The target is UBC9, the SUMO-conjugating enzyme, from Pancrustacea; the binder is a nanobody. Each chain is numbered sequentially as shown.

Target sequence: MNWECAIPGKKGTPWEGGSYKLRMIFKDDYPSSPPKCKFEPPLFHPNVYPSGTVCLSLLDEDKDWRPAITIKQILLGIQDLLNEPNIKDPAQAEAYTIYCQNRLEYEKRVRAQARAMAATE

Starting binder sequence: DVQLVESGGGLVNPGGSLRLSCAASGRISSASIMGWFRQAPGKEREFVVAITYGGRTFDAVSLEGRFTISRDNAKNTVYLQINSLRPEDTAVYYCASDEIFIVELYSRPSYYDYWGQGTLVTVSS

Predicted structure:
């Protein structure tokens, strides 16, 4: 089961203005297992794999996933992650390295991404 | 915190047309979905139409295309054009919005977090 979603960047962050499209992929045993969440296209973000898959403990059956977690809570959690990268769980080298080494360059890349992903049709 | 204000309701003859407006606060994001629902006396709130920030539209099949939604993102305003009005279209029309767009849930009232106060449309017989 696949759901199409869009998550806005939070106001007051470099992500603002962007509409970040993702697909939620549910297994037959949902809500026992979390959905897989993929940004399409993949995002420049330390916790997003090159495939677009979101790396978040809330979405890990062995970590913070609980069956009572709602879809809205998942999507709001991903929205929070956008501006609060987890440096302990890097998922892509490019964004992770820039985030750790040059925060100004990181924010420039994020703002450029937000402009490129502004909602149009 | 009031974020949606409907206007344009009133009394209309059968076969007439009416244009409703819903002004949204600047807090509603670029990924938001905005929609129109209606509630006739003694009935449940039902989906009419919705539009995404990018202009993708969804409409209730039973309404046969008589209801057209449009959006002006510069003004944070959506419009509902109602044509060929019938007495059964008499209802309070509500504007609704959500920050997160989910394709599978756009027609469900429980999905939307923000609601206007409604504007009454009465179609005389």
């Amino acid at each position: 089961m696949n759901w199409e979603c869009a998550i806005p960047g939070k106001k007051g962050t470099p992500w603002e203005g962007g509409s970040y499209k993702l697909r939620m992929i549910f297994k037959d045993d949902y809500p026992s297992s979390p959905p897989k969440c993929k940004f399409e296209p993949p995002l420049f973000h330390p916790n997003v794999y090159p495939s677009g898959t979101v790396c978040l403990s809330l979405l890990d059956e062995d970590k913070d996933w609980r069956p009572a977690i709602t879809i809205k809570q998942i999507l709001l959690g991903i929205q929070d992650l956008l501006n609060e990268p987890n440096i302990k769980d890097p998922a892509q080298a490019e964004a992770y390295t820039i985030y750790c080494q040059n925060r100004l360059e990181y924010e420039k890349r994020v703002r450029a991404q937000a402009r490129a992903m502004a909602a149009t049709e | 915190d009031v974020q949606l204000v409907e206007s344009g309701g009133g009394l209309v003859n059968p076969g007439g047309s009416l244009r409703l407006s819903c002004a949204a606060s600047g807090r509603i994001s670029s990924a938001s979905i905005m929609g129109w629902f209606r509630q006739a006396p003694g009935k449940e709130r039902e989906f009419v139409v919705a539009i995404t920030y990018g202009g993708r539209t969804f409409d209730a099949v039973s309404l046969e295309g008589r209801f057209t939604i449009s959006r002006d993102n510069a003004k944070n305003t959506v419009y509902l054009q109602i044509n060929s009005l019938r007495p059964e279209d008499t209802a309070v029309y509500y504007c609704a919005s959500d920050e997160i767009f989910i394709v599978e849930l756009y027609s469900r009232p429980s999905y939307y977090d923000y609601w206007g106060q409604g504007t009454l449309v009465t179609v005389s017989s």

Every structure and outcome below was computed, not measured, so real binding could turn out differently.

## Trial 1: G26->H

The predicted binding outcome for G26->H, with the starting design as the first incumbent, was a wash. G26 sat in CDR1 and had no steady contact with the target. H26 had none either, although histidine brought a ring and a polar side chain where glycine had nothing. With no partner on UBC9 before or after, the flat result was probably just what the contacts implied. The incumbent stayed as it was.

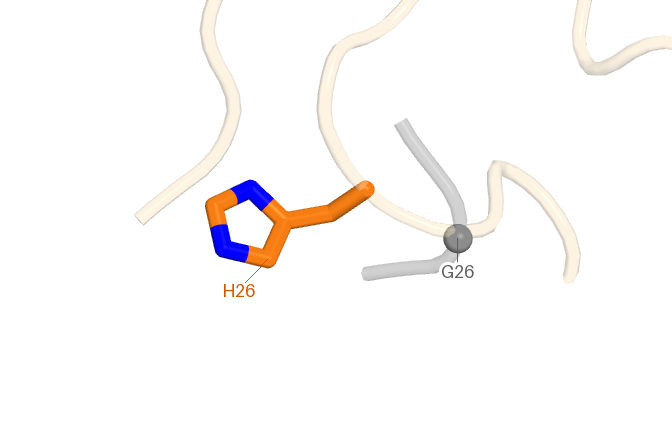
Close-up of G26->H, with the old side chain in gray and the new one in orange; the target's residues are blue in these views, but none lies close enough to be drawn here. The close-ups each come from a single predicted structure, whose polar contacts are dashed; a bond that most other predictions lack is treated as absent in the text.

## Trial 2: G26->D

G26->D appeared to have no effect on predicted binding to the target. The change put a negative charge at the same CDR1 position, and D26 came just within reach of the target's K11, where G26 had touched nothing steadily. Opposite charges should attract, but this contact was marginal, which may be why it counted for so little. The starting design remained the incumbent.

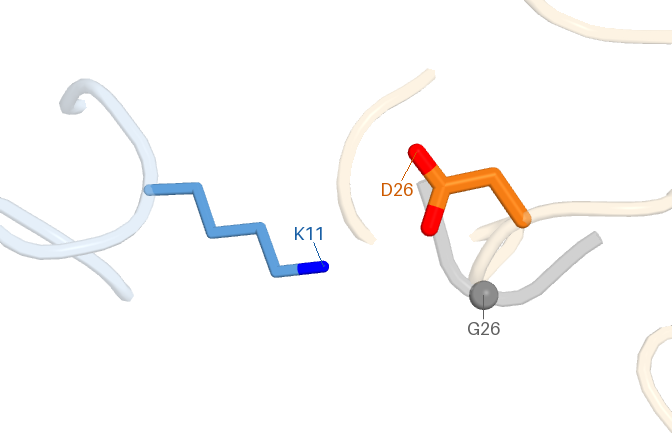
Close-up of G26->D, with K11 of the target.

## Trial 3: G26->Y + R56->E

The binder bearing G26->Y + R56->E was predicted to stick to the target far worse than the incumbent. R56, in CDR2, had formed a salt bridge with the target's E4. E56 reversed that charge, and neither new side chain could be placed with confidence in the model. Setting a glutamate near E4 would be expected to swap attraction for repulsion, a plausible reason for the loss. Still, Y26 arrived in the same variant and was never tried alone, so the damage can't be assigned to either change. The incumbent was kept.

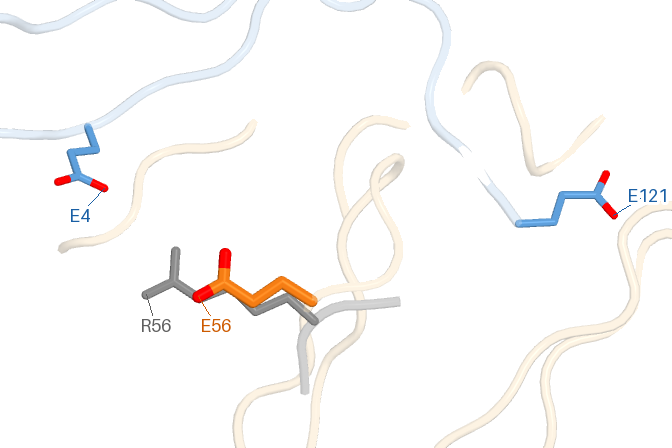
Close-up of R56->E, with E4 and E121 of the target.

## Trial 4: Y106->R

The Y106->R variant should bind the target far more tightly than the incumbent, according to the prediction. Y106 lay in CDR3 without a steady contact on UBC9, and R106 made none either. The one recorded gain was elsewhere: the side chain of the binder's S30, in CDR1, now hydrogen-bonded to the backbone of the target's G18. A single hydrogen bond seems a thin explanation for so large a shift, so the contacts leave most of it unexplained. This variant became the new incumbent, and R106 was carried forward.

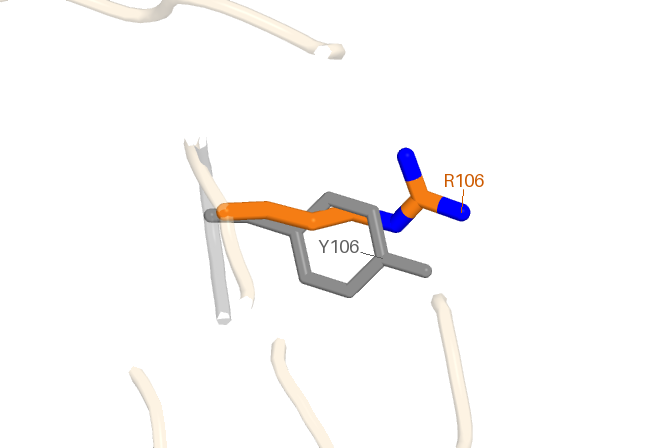
Close-up of Y106->R; no target residue is close enough to be drawn.

## Trial 5: V103->K

Variant V103->K behaved as an improved binder in the prediction. V103, in CDR3, had paired backbone to backbone with the target's E4 and packed against it. K103 kept both contacts and added a salt bridge to E4. Nearby, the binder's F101 also gained packing on E4 and C5. The likeliest reason is charge: valine offered the acidic E4 nothing electrostatic, while lysine could pair with it and leave the backbone contact intact. The variant became the incumbent, now carrying K103 and R106.

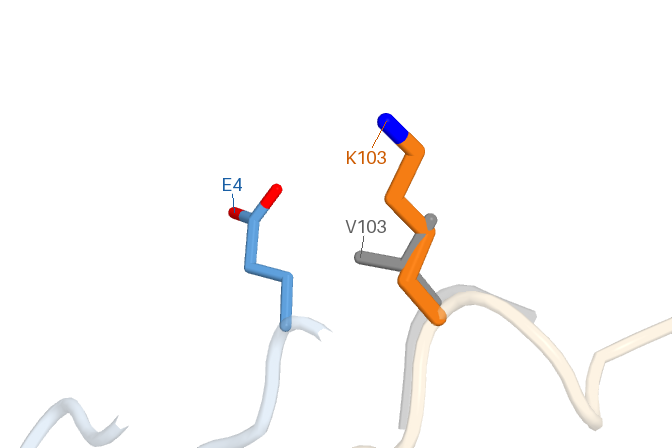
Close-up of V103->K, with E4 of the target.

## Trial 6: L105->I

The predicted binding outcome for L105->I, with the incumbent as the point of comparison, was a large loss. L105, in CDR3, packed on the target's W3, and I105 still did. The two side chains are equally greasy and equal in atom count, differing only in where they branch. Shape may therefore matter against W3, but the listed contacts did not change and don't account for the size of the drop. L105 stayed in the incumbent.

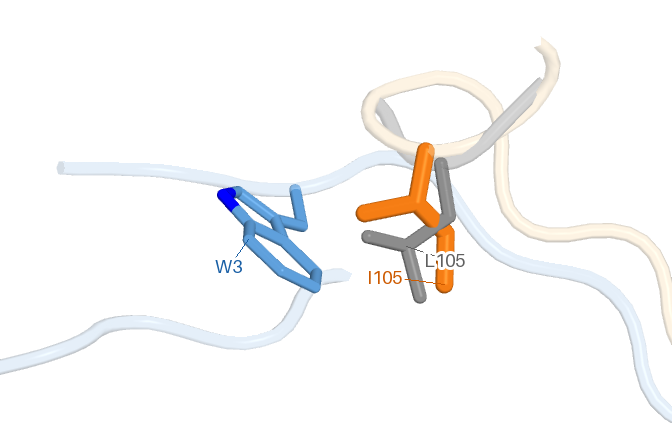
Close-up of L105->I, with W3 of the target.

## Trial 7: E104->Y

E104->Y appeared to impair binding to the target severely, by prediction. E104, in CDR3, did two jobs: it packed on the target's W3, and its side chain hydrogen-bonded to the backbone of E4. Y104 could not be placed confidently, so neither contact could be counted on. Tyrosine is much bulkier than glutamate and has no carboxylate, and either difference could have cost the design that hydrogen bond. The incumbent kept E104.

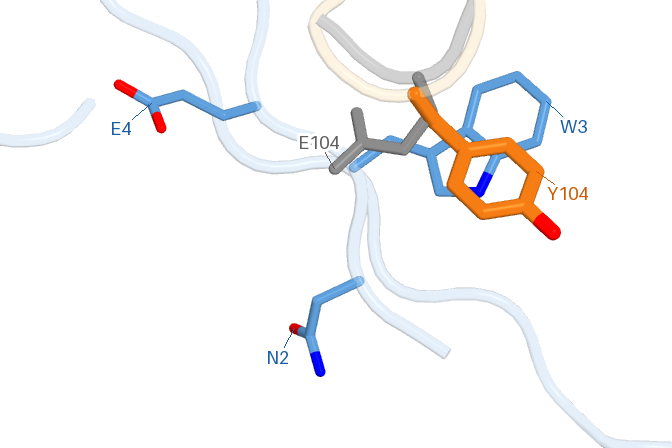
Close-up of E104->Y, with N2, W3 and E4 of the target.

## Trial 8: Y53->W

The binder bearing Y53->W was predicted to stick to the target as well as the incumbent. Y53, in CDR2, packed on A119 of the target, whereas W53 only grazed it. The binder's S30 also lost its packing on the target's G17. Alanine is small and offers little surface to any aromatic ring, so this contact was probably worth little to begin with. The incumbent was unchanged.

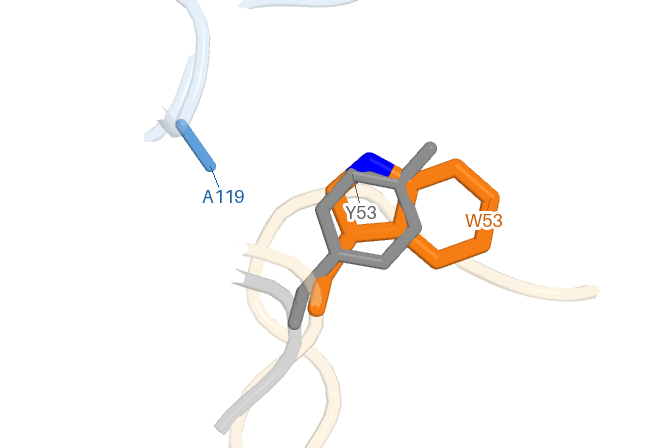
Close-up of Y53->W, with A119 of the target.

## Trial 9: F101->L

The F101->L variant should bind the target far less tightly than the incumbent, according to the prediction. F101, in CDR3, packed on the target's E4, C5 and A6 and paired backbone to backbone with A6. L101 kept the backbone pairing but lost the packing. Other contacts went too: S30 on G17, A31 on I7, and the salt bridge from R56 to E4. Leucine is smaller than phenylalanine and lacks its flat ring, so it probably covered this strand less well. F101 was retained.

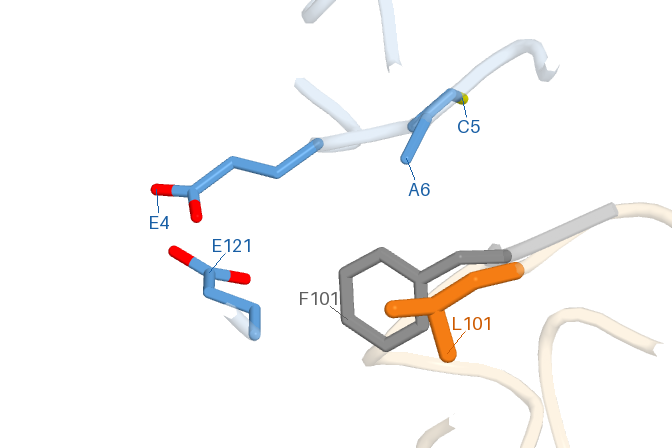
Close-up of F101->L, with E4, C5, A6 and E121 of the target.

## Trial 10: E104->F

Variant E104->F behaved as a badly compromised binder in the prediction. The incumbent's E104 packed on the target's W3 and hydrogen-bonded through its side chain to the backbone of E4. F104 had no reliable placement. An aromatic ring might seem a natural partner for W3, but phenylalanine has no polar group with which to replace the hydrogen bond, a likely part of the cost. The incumbent went on with E104.

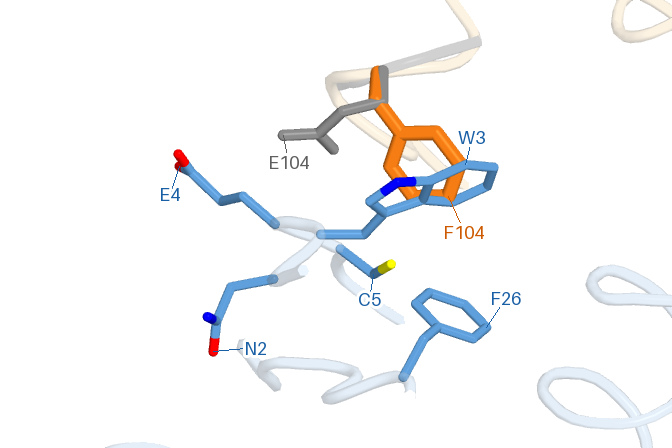
Close-up of E104->F, the variant laid onto the earlier design's pose, with N2, W3, E4, C5 and F26 of the target.

## Trial 11: R27->D + S107->G

The predicted binding outcome for R27->D + S107->G, with the incumbent as the point of comparison, was a gain. R27, in CDR1, packed on the target's K11 despite carrying the same positive charge. D27 formed a salt bridge with K11 instead. S107, in CDR3, touched nothing steadily, and neither did G107. Replacing repulsion with attraction at K11 is the most visible candidate for the improvement, but the changes were not tested apart, so G107 may have contributed. Both were carried forward in the new incumbent, alongside K103 and R106.

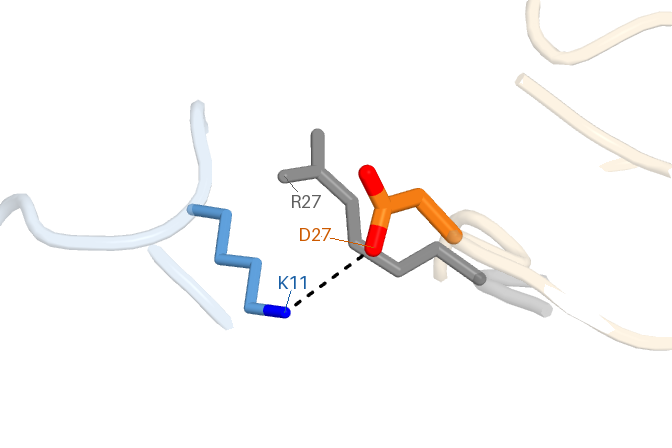
Close-up of R27->D, with K11 of the target.

## Trial 12: G54->Q + I102->L

G54->Q + I102->L appeared to impair binding to the target severely, by prediction. G54, in CDR2, lightly touched the target's A119, T120 and E121. I102, in CDR3, packed on W3, C5 and L75. Neither Q54 nor L102 could be positioned with confidence. Glutamine is far larger than glycine and may have crowded its surroundings, while leucine carries its branch in a different place from isoleucine. The pair was tested only together, so the blame can't be divided. The incumbent stood.

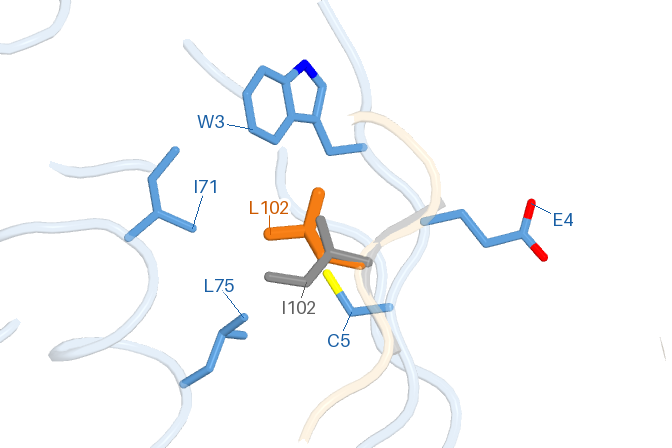
Close-up of I102->L, with W3, E4, C5, I71 and L75 of the target.

## Trial 13: I102->V

The binder bearing I102->V was predicted to stick to the target as well as the incumbent. V102 still packed on the target's W3 and C5 but no longer reached L75, as might be expected of a side chain one carbon shorter. Elsewhere, the binder's E99 gained a hydrogen bond to Q79, while S29 lost its packing on P8 and S30 lost both its packing on G17 and its hydrogen bond to G18. These shifts may have roughly cancelled out. I102 stayed in the incumbent.

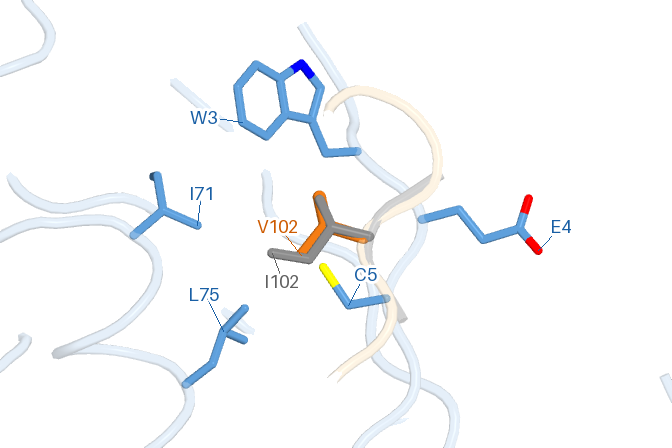
Close-up of I102->V, with W3, E4, C5, I71 and L75 of the target.

## Trial 14: L105->W

The L105->W variant should bind the target far less tightly than the incumbent, according to the prediction. W105 packed on the target's W3, as L105 had, and also on I71. The binder's E99 gained packing on P8 and a hydrogen bond to Q79, but A31 lost I7 and F101 lost E4. Tryptophan's bulk may have pushed neighboring contacts out of place, though the tally of gains and losses doesn't explain so large a drop. The incumbent kept L105.

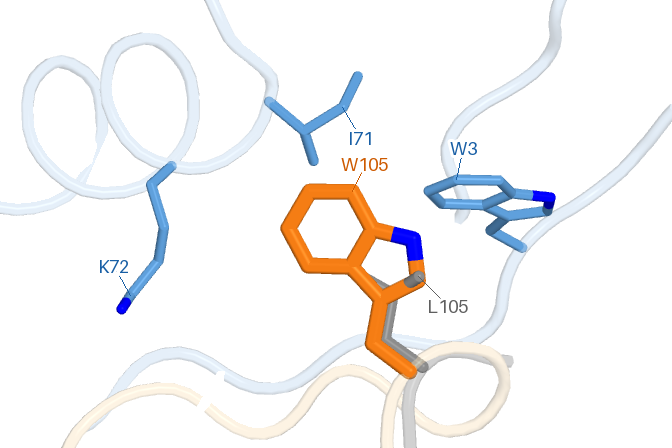
Close-up of L105->W, with W3, I71 and K72 of the target.

## Trial 15: I102->Y + E104->M

Variant I102->Y + E104->M behaved as a badly compromised binder in the prediction. In the incumbent, I102 packed on the target's W3, C5 and L75, while E104 packed on W3 and hydrogen-bonded to the backbone of E4. Neither replacement settled into a dependable position. Methionine cannot supply glutamate's charged, hydrogen-bonding end, and tyrosine is much larger than isoleucine; either could have hurt, and the trial doesn't separate them. The incumbent was left alone.

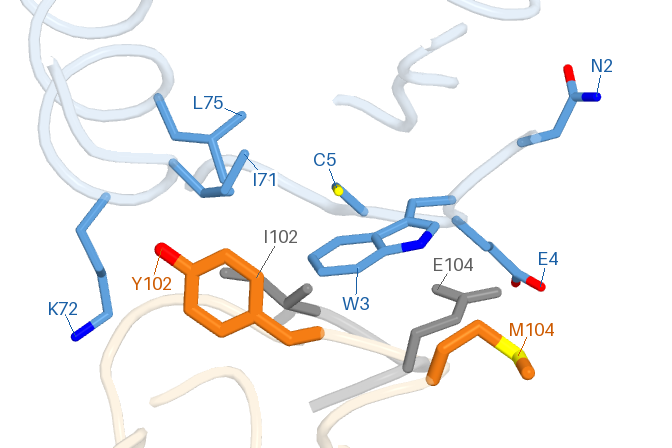
Close-up of I102->Y + E104->M, the variant laid onto the earlier design's pose, with N2, W3, E4, C5, I71, K72 and L75 of the target.

## Trial 16: F101->S

The predicted binding outcome for F101->S, with the incumbent as the point of comparison, was a large loss. F101 packed on the target's E4, C5 and A6 and paired with A6 through the backbone. S101 could not be placed confidently. Serine is small and polar, so it could hardly cover the surface the phenyl ring had covered, which probably explains much of the drop. The incumbent kept F101.

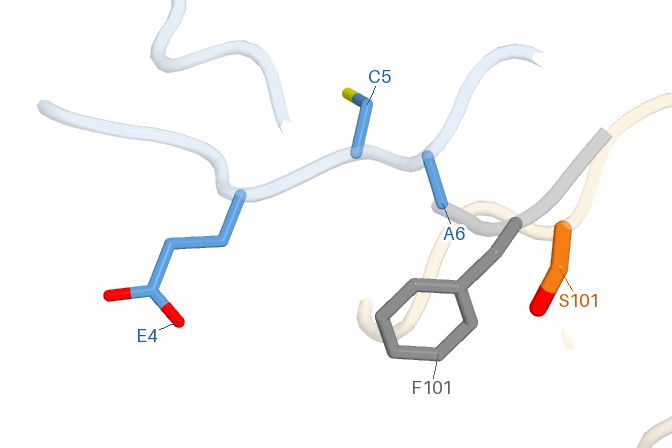
Close-up of F101->S, with E4, C5 and A6 of the target.

## Final design

The best design overall was the incumbent from trial 11, carrying R27->D, V103->K, Y106->R and S107->G. It was predicted to bind far better than the starting design, and its modelled interface was confident.

Final binder sequence: DVQLVESGGGLVNPGGSLRLSCAASGDISSASIMGWFRQAPGKEREFVVAITYGGRTFDAVSLEGRFTISRDNAKNTVYLQINSLRPEDTAVYYCASDEIFIKELRGRPSYYDYWGQGTLVTVSS

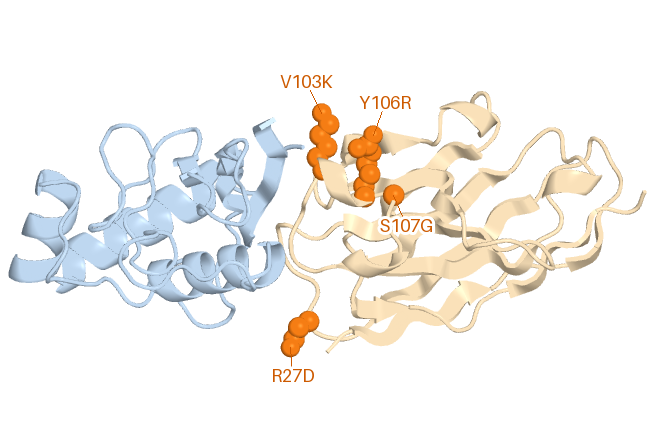
The whole final complex, with the target in pale blue, the binder in pale orange and the side chains that differ from the start as orange spheres.

## What this target wants from a binder

The predictions favor a CDR3 that runs along the target's strand from W3 to A6. Position 101 needs a large aromatic: phenylalanine covered E4, C5 and A6, and both leucine and serine were costly. Position 104 needs glutamate, which meets W3 and the backbone of E4; tyrosine and phenylalanine each failed there, and methionine failed alongside another change. Position 105 wants leucine against W3, since isoleucine and tryptophan both lost heavily, for reasons the contacts don't settle.

Position 102 wants a modest branched aliphatic. Isoleucine and valine were predicted equal, while leucine and tyrosine appeared only in losing pairs, so the case against them is unproven.

Charge should oppose charge. Lysine at 103 suits E4, and aspartate at 27 probably suits K11, though it arrived with G107. Arginine at 56 also pairs with E4; glutamate there is best avoided, with the caveat that it was tried only beside Y26. D98 and D113 both bridge K72, Y111 packs on it, and I100 covers L75 and L76; none of these four was varied, so their importance is inferred from contacts alone.

Arginine at 106 was strongly favored without a visible reason. Position 53 tolerated tryptophan, and position 26 tolerated histidine and aspartate, so neither looks like a promising place to seek large gains.